Nanobody design against an HxlR family transcriptional regulator

The target is a DNA-binding HxlR family transcriptional regulator from Bacteroidota.

Target sequence: MDLVEPISHQACTGMLTAVGDSLYVIGGKWKLRVIVALRGGNKRFNEIQRTLDGISARVLSSELKELEMNGFVKRIVHTQSPVVVEYQITDYAGTLNEVLQALAEWGTQHRDKIRRER

Starting nanobody, numbered sequentially along the chain: QVQLQESGGGLVQPGGSLRLSCAASGFTFSSYFMRWYRQAPGEEREFVAFITPKLRITNYADSVKGRFTISRDNGKNTLYLQMNSLKPEDTAVYFCVASLDYEDRSWGQGTQVTVSS

Here is the predicted structure of the unmutated complex.
Amino acid sequence: MDLVEPISHQACTGMLTAVGDSLYVIGGKWKLRVIVALRGGNKRFNEIQRTLDGISARVLSSELKELEMNGFVKRIVHTQSPVVVEYQITDYAGTLNEVLQALAEWGTQHRDKIRRER
Amino acid sequence: QVQLQESGGGLVQPGGSLRLSCAASGFTFSSYFMRWYRQAPGEEREFVAFITPKLRITNYADSVKGRFTISRDNGKNTLYLQMNSLKPEDTAVYFCVASLDYEDRSWGQGTQVTVSS
Repeated sequence: MDLVEPISHQACTGMLTAVGDSLYVIGGKWKLRVIVALRGGNKRFNEIQRTLDGISARVLSSELKELEMNGFVKRIVHTQSPVVVEYQITDYAGTLNEVLQALAEWGTQHRDKIRRER
Repeated sequence: QVQLQESGGGLVQPGGSLRLSCAASGFTFSSYFMRWYRQAPGEEREFVAFITPKLRITNYADSVKGRFTISRDNGKNTLYLQMNSLKPEDTAVYFCVASLDYEDRSWGQGTQVTVSS
């Protein structure tokens, strides 16, 4: 039956802590999707909002502030007339590339399974 | 343009094994979700197995679980299906299927597998 062996109590506790730390920083509905939206290049606020269908401006503003505080997104202000504000993914956000790949692959396989089962 | 060519089908006795291959070209194979489907005479195409591009997460139809193994070699642009403990009900044309997502599927020509006593 099992290609996956039960993990030890210590390994289980360590995994719970690490997953908790991850979700604290990048959890929720929108943070990782904002990062994905910015992987295609710098965007202004309304461009991000259009890419993320269904996010309110209030929620997007909050998510961007948290992502900036945690070092994943940089807010760039161009002070020439007119003033333009863009958001840019940081090099540190690159450490999430495999996490994003895993979520995308798992999410796709799950959606495919659900559609087959109806 | 997606090109998929299956091979490795044939006639085999019940309990035997076959390994199907699907050679892929015309696209970035390592970015595509890959599937095997099969179709017996007079029946609709039936899902067999699924594998994701880079993490190789797999899923199988209940009827083949434990007997069939899907795999891929991204360096050789090739998808595989190892079929063990074959039964007469596994007789079908087997299709290699590629997509970037679940809706834009490209299908191969198929390879015949016949399991007969």

All structures here are models, and each edit's effect on binding is computed, not measured.

Step 1. T52A edits a CDR2 threonine that hydrogen bonds to the target's E105 and rests against it. The variant ranks worse than its parent, the starting design, and is dropped. No reliable bound structure emerges, so the new contacts are unknown, but the missing hydroxyl is a plausible cause.

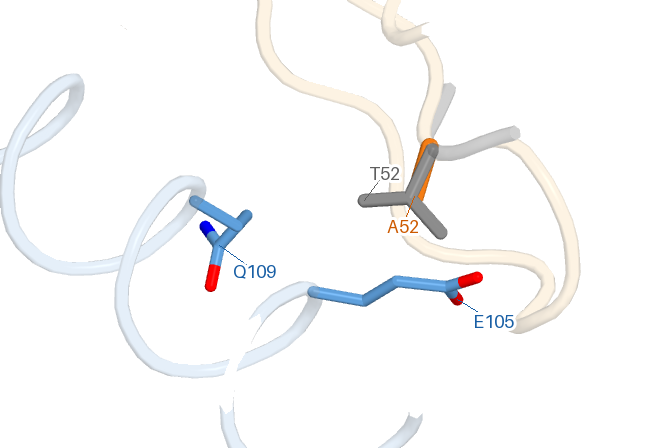
T52A beside the target's E105 and Q109, with the old side chain in gray, the new one in orange and target residues in blue. Here and below, any dashes link polar atoms that lie close in one sampled model; the discussion ignores those that don't recur across predictions.

Step 2. F50L and L55F are made together in CDR2. F50 lies against the target's Q109 and D112, while L55 touches A102 and E105 and makes a backbone hydrogen bond to the latter. Predicted affinity is far higher, and this design becomes the parent. L50 touches D112. F55 keeps the leucine's contacts and extends to E98 and Q101, and the binder's K54 gains a salt bridge to E98. Broader coverage of the helix may help, though this step cannot separate the two edits.

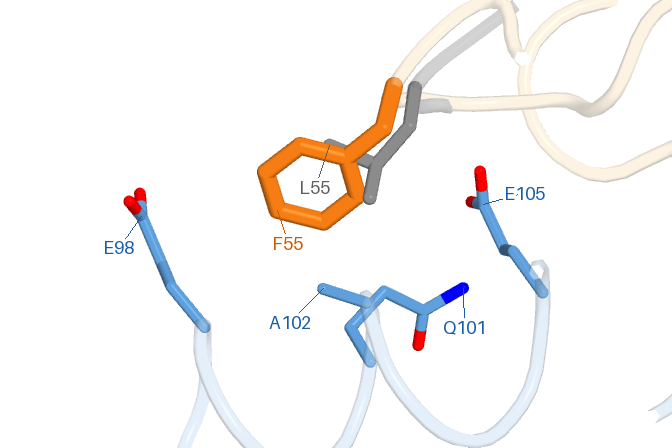
L55F with the target's E98, Q101, A102 and E105.

Step 3. Y102K replaces a CDR3 tyrosine that leans on the target's R111. The edit is predicted to be severely damaging and is discarded. The variant's placement on the target is uncertain. A positive charge near the target's R111 and R115 may be repelled.

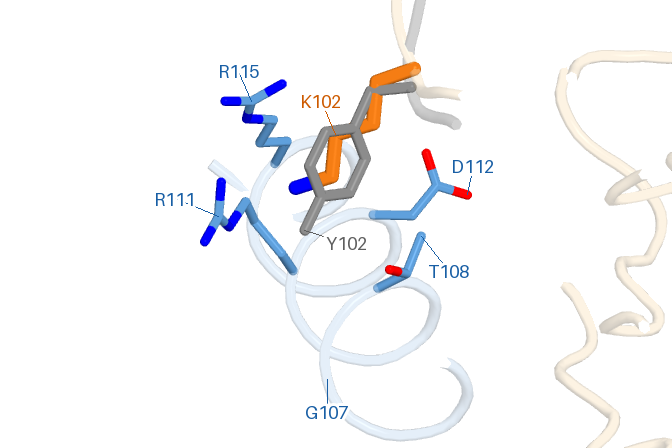
Y102K overlaid on the parent's pose, with the target's T108, R111, D112 and R115.

Step 4. R35Q removes the charge from a CDR1 residue that forms a salt bridge with the target's D112. Computed binding goes up, and the edit is carried forward. Q35 only grazes D112. The binder's Y102 gains contact with Q109 and its E103 pairs with R115, while its N59 loses a hydrogen bond to R116. Since the binder's R105 also pairs with D112, the arginine at 35 may have been redundant, and its removal may let CDR3 settle differently.

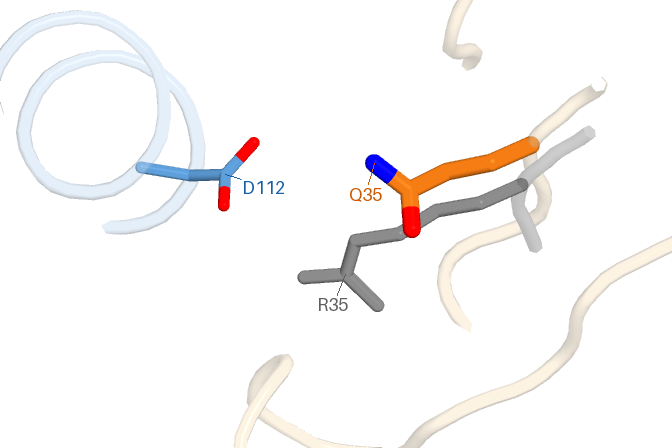
R35Q with the target's D112.

Step 5. Y102L changes the CDR3 tyrosine, which now sits against the target's T108, Q109 and D112. The variant ranks better and takes over as the parent. L102 retains T108 and D112 but no longer reaches Q109. The contacts do not explain the gain, though a compact, uncharged side chain may fit here more easily than tyrosine or lysine.

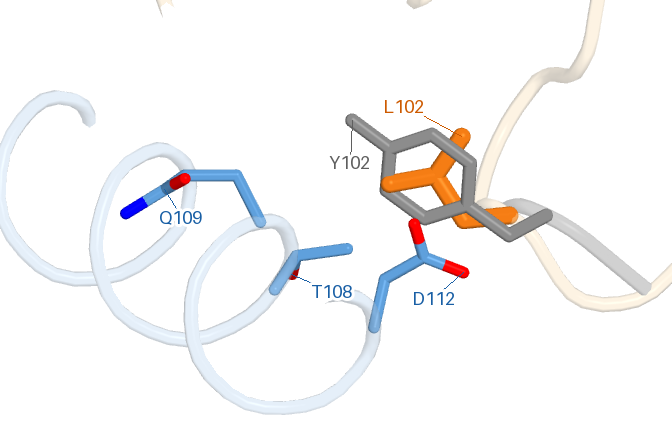
Y102L with the target's T108, Q109 and D112.

Step 6. I57Y and N59T both fall in CDR2, where I57 contacts the target's E105, W106 and Q109, and N59 hydrogen bonds to Q109. The pair is computed to be unfavorable, so the parent stays. Y57 trades Q109 for A102, T59 merely brushes Q109 and R116, and the binder's F55 stops packing against E105. Either the bulkier ring or the lost hydrogen bond could be responsible.

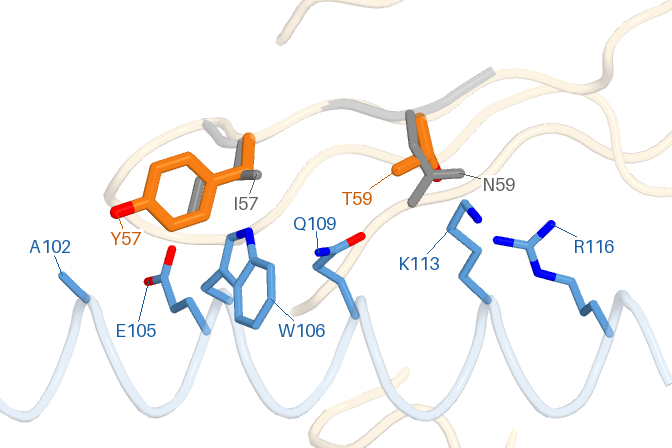
I57Y and N59T with the target's A102, E105, W106, Q109, K113 and R116.

Step 7. F33N and F55I replace two aromatic residues. F33 in CDR1 rests on the target's E105 and T108, and F55 spans E98, Q101, A102 and E105. Computed binding goes down sharply, and neither edit is kept. N33 hardly reaches T108, I55 holds only A102 and E105, and the binder's K54 loses its salt bridge to E98. Reduced packing is the likely cause, though each edit's share is unknown.

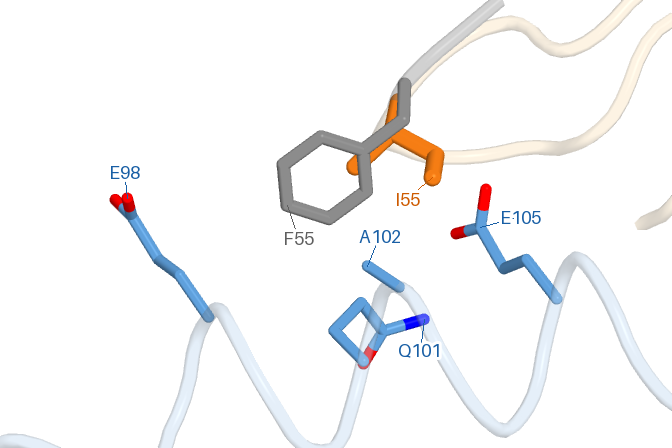
F55I with the target's E98, Q101, A102 and E105.

Step 8. K54S shortens a CDR2 lysine that pairs with the target's E98 and hydrogen bonds to E105 through its backbone. The variant ranks far worse and is set aside. Serine keeps the backbone bond and adds another hydrogen bond to E105, and the binder's L102 picks up Q109. However, the salt bridge is gone, and the binder's F55 leaves E98, Q101 and A102. The lysine probably anchors this end of the loop.

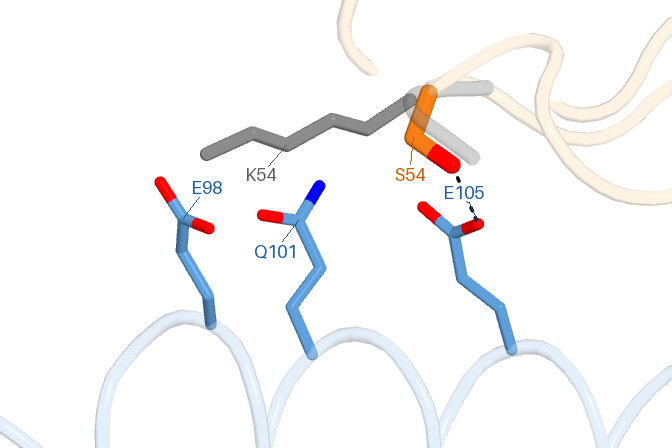
K54S with the target's E98, Q101 and E105.

Step 9. F55R puts a charged side chain in place of the ring covering the target's E98, Q101, A102 and E105. Predicted affinity is much lower, and the parent is retained. R55 makes no lasting contact with the target. The binder's R56 takes over the E98 salt bridge from K54, which now lies against E105, while I57 loses E105. The loop appears to rearrange without the ring, despite acidic neighbors that might seem to suit arginine.

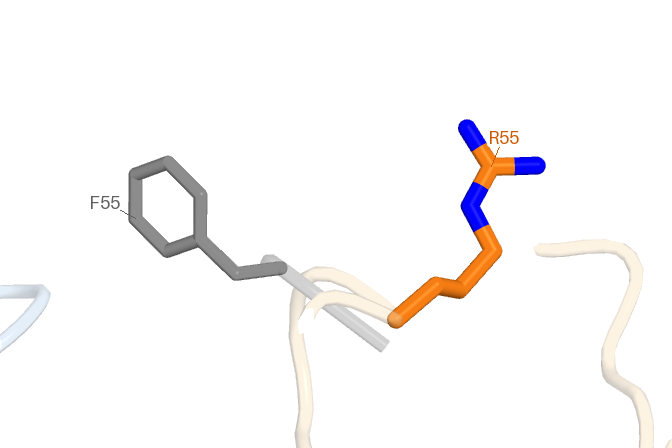
F55R, with the parent overlaid on the variant's pose.

Step 10. F55L restores the starting leucine in place of the ring that stretches from the target's E98 to E105. Computed binding goes down, so F55 stays. Leucine keeps A102, E105 and the backbone hydrogen bond but misses E98 and Q101, and the binder's K54 again separates from E98. This isolates one edit from step 2 and suggests that the ring's reach matters beyond simple hydrophobicity.

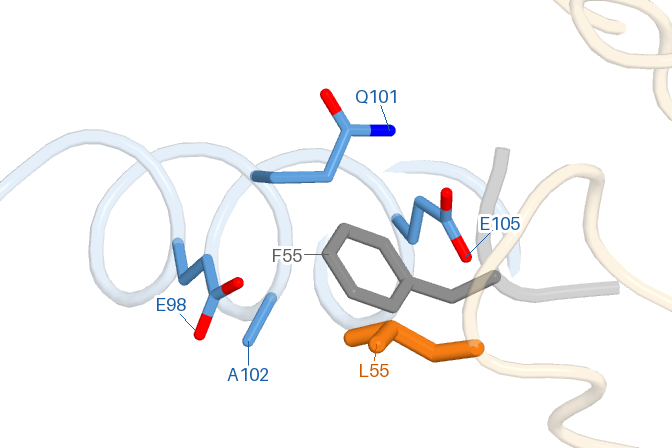
F55L with the target's E98, Q101, A102 and E105.

Step 11. R105H alters the CDR3 arginine that forms a salt bridge with the target's D112. The edit is predicted to be tolerated, ranking about level with the parent, and is not adopted. H105 has no stable target contact. The salt bridge apparently adds little, perhaps because its attraction only offsets the cost of shedding water.

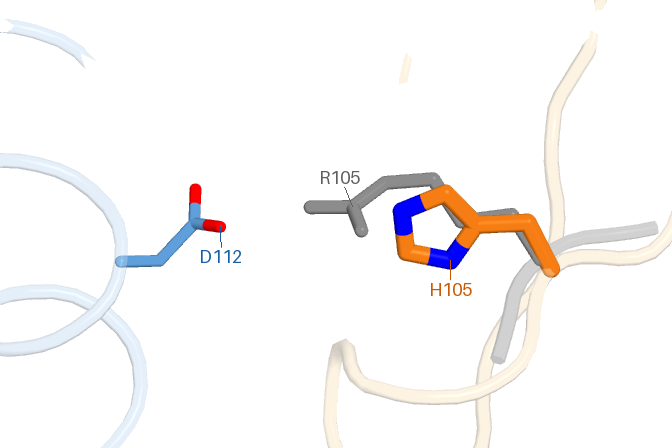
R105H with the target's D112.

Step 12. L50Y enlarges a CDR2 leucine that in this parent rests on the target's Q109. It is computed to be strongly unfavorable and is dropped. Y50 contacts Q109 and D112 and hydrogen bonds to D112. Elsewhere, the binder's I57 loses E105, its N59 loses the Q109 hydrogen bond, and its R105 loses the D112 salt bridge. The larger side chain likely displaces its neighbors, at a cost the new bond cannot repay.

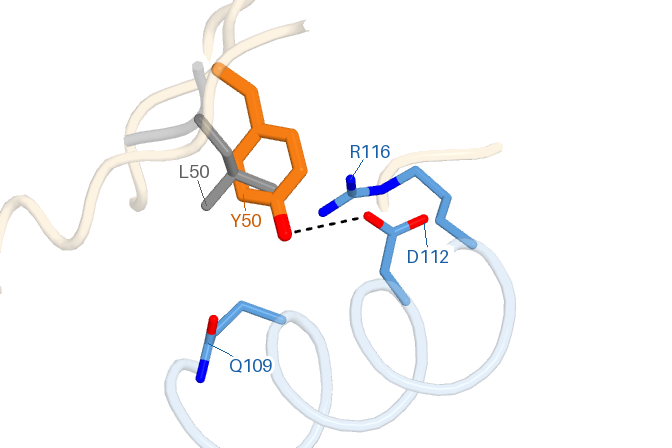
L50Y with the target's Q109, D112 and R116.

Step 13. L50F returns the leucine beside the target's Q109 to the starting phenylalanine. The variant ranks worse, and L50 remains. F50 touches both Q109 and D112, so extra contact alone is no advantage. Together with the larger penalty for tyrosine, this suggests limited room. Both edits from step 2 have now proved favorable individually in the predictions for this parent.

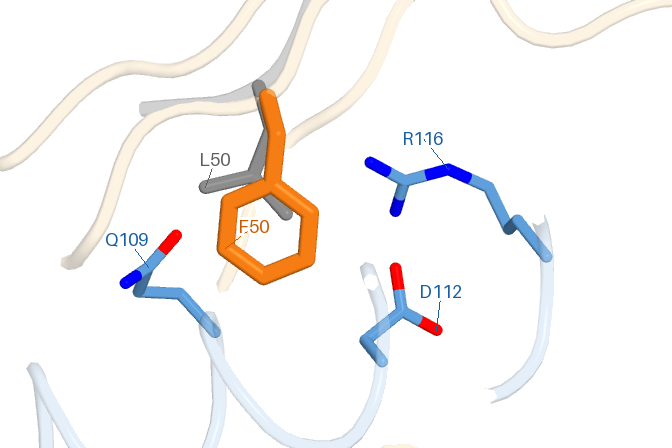
L50F with the target's Q109, D112 and R116.

Step 14. F55N swaps the ring lying over the target's E98, Q101, A102 and E105 for a small amide. Predicted affinity is far lower, and the edit is not kept. N55 retains A102, E105 and the backbone bond and adds a hydrogen bond to E105. It misses E98 and Q101, and the salt bridge from the binder's K54 disappears. A polar bond seems a poor substitute for a broad nonpolar surface.

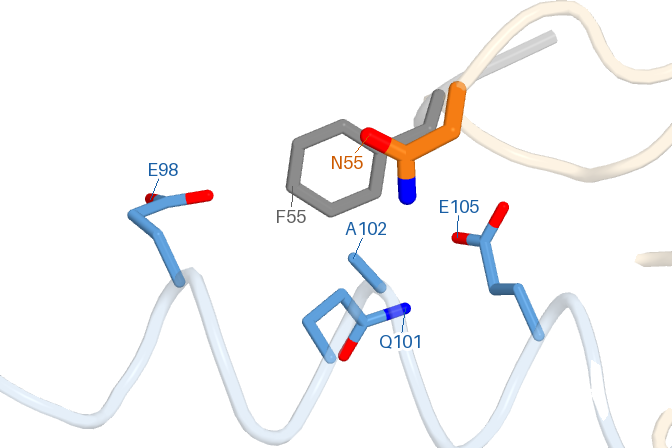
F55N with the target's E98, Q101, A102 and E105.

Step 15. T52G removes the side chain that hydrogen bonds to the target's E105 and lies against E105 and Q109. Computed binding goes down steeply, leaving the parent in place. G52 scarcely meets either residue. The backbone of the binder's R56 and I57 now bonds to E105, and its K54 bonds to Q101, evidently without compensating. As with alanine, the lost hydroxyl probably matters, and glycine may also loosen the loop.

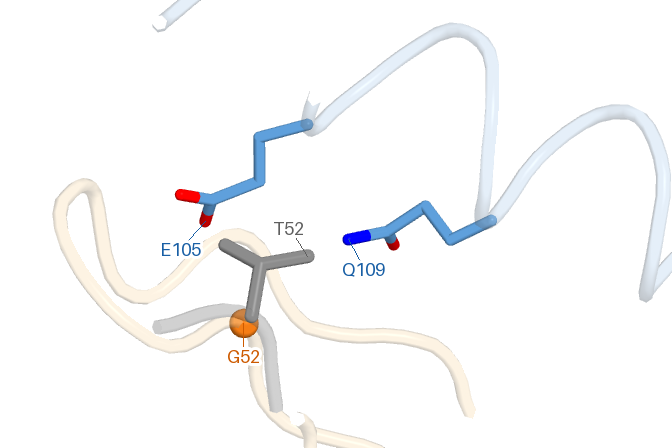
T52G with the target's E105 and Q109.

Step 16. K54H and N59Q are combined. K54 has a salt bridge to the target's E98 and a backbone bond to E105, and N59 hydrogen bonds to Q109. The pair is predicted to be very damaging and is discarded. H54 keeps only the backbone bond, and Q59 just skims Q109 and K113. Losing the E98 pairing echoes step 8, but either edit could contribute.

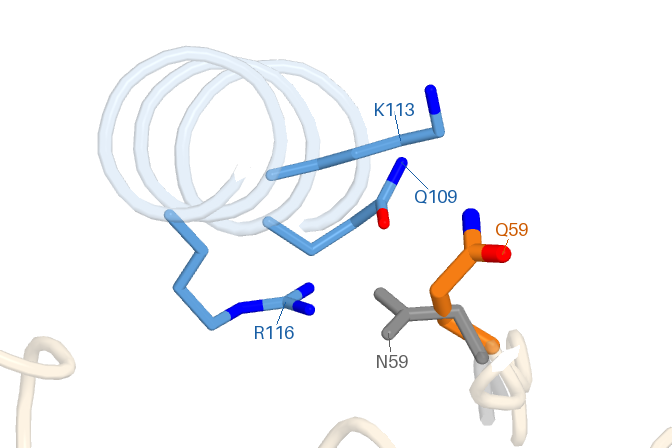
N59Q with the target's Q109, K113 and R116.

The best design overall comes from step 5 and carries R35Q, F50L, L55F and Y102L. It ranks far better than the start, and its interface is modelled with confidence.

Final sequence: QVQLQESGGGLVQPGGSLRLSCAASGFTFSSYFMQWYRQAPGEEREFVALITPKFRITNYADSVKGRFTISRDNGKNTLYLQMNSLKPEDTAVYFCVASLDLEDRSWGQGTQVTVSS

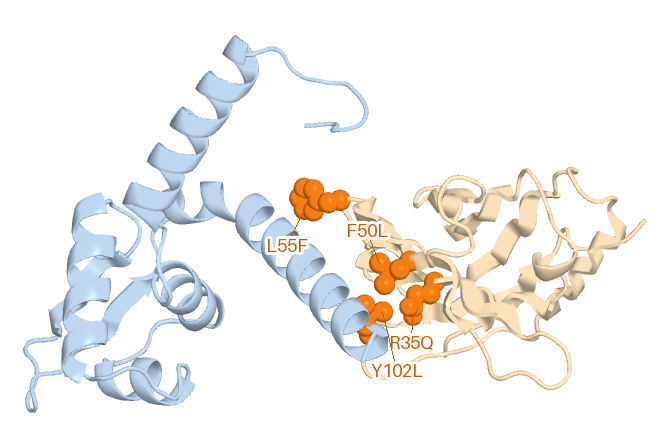
The final complex, with the target in pale blue, the binder in pale orange and side chains that differ from the start as orange spheres.

The predictions favor a binder that covers the target's helical surface from E98 to R116, with CDR2 gathered around E105. On the binder, they favor threonine at 52 to hydrogen bond with E105, lysine at 54 to pair with E98, and phenylalanine at 55 to lie across E98, Q101, A102 and E105. Leucine is preferred at 50, beside Q109, and at 102, against T108 and D112. Glutamine is preferred to arginine at 35.

The binder's F33, I57 and N59 are reasonable to keep, though they were changed only in pairs. Its F47 on R116, P53 on E105 and E103 salt bridges to R111 and R115 are untested. Salt bridges to the target's D112 appear dispensable, at least when removed one after another with R35Q first.

The predictions disfavor aromatic rings at binder position 50, alanine or glycine at 52, loss of the charge at 54, smaller or polar replacements at 55, and lysine at 102. They also argue against accepting a new hydrogen bond at the expense of surrounding contacts.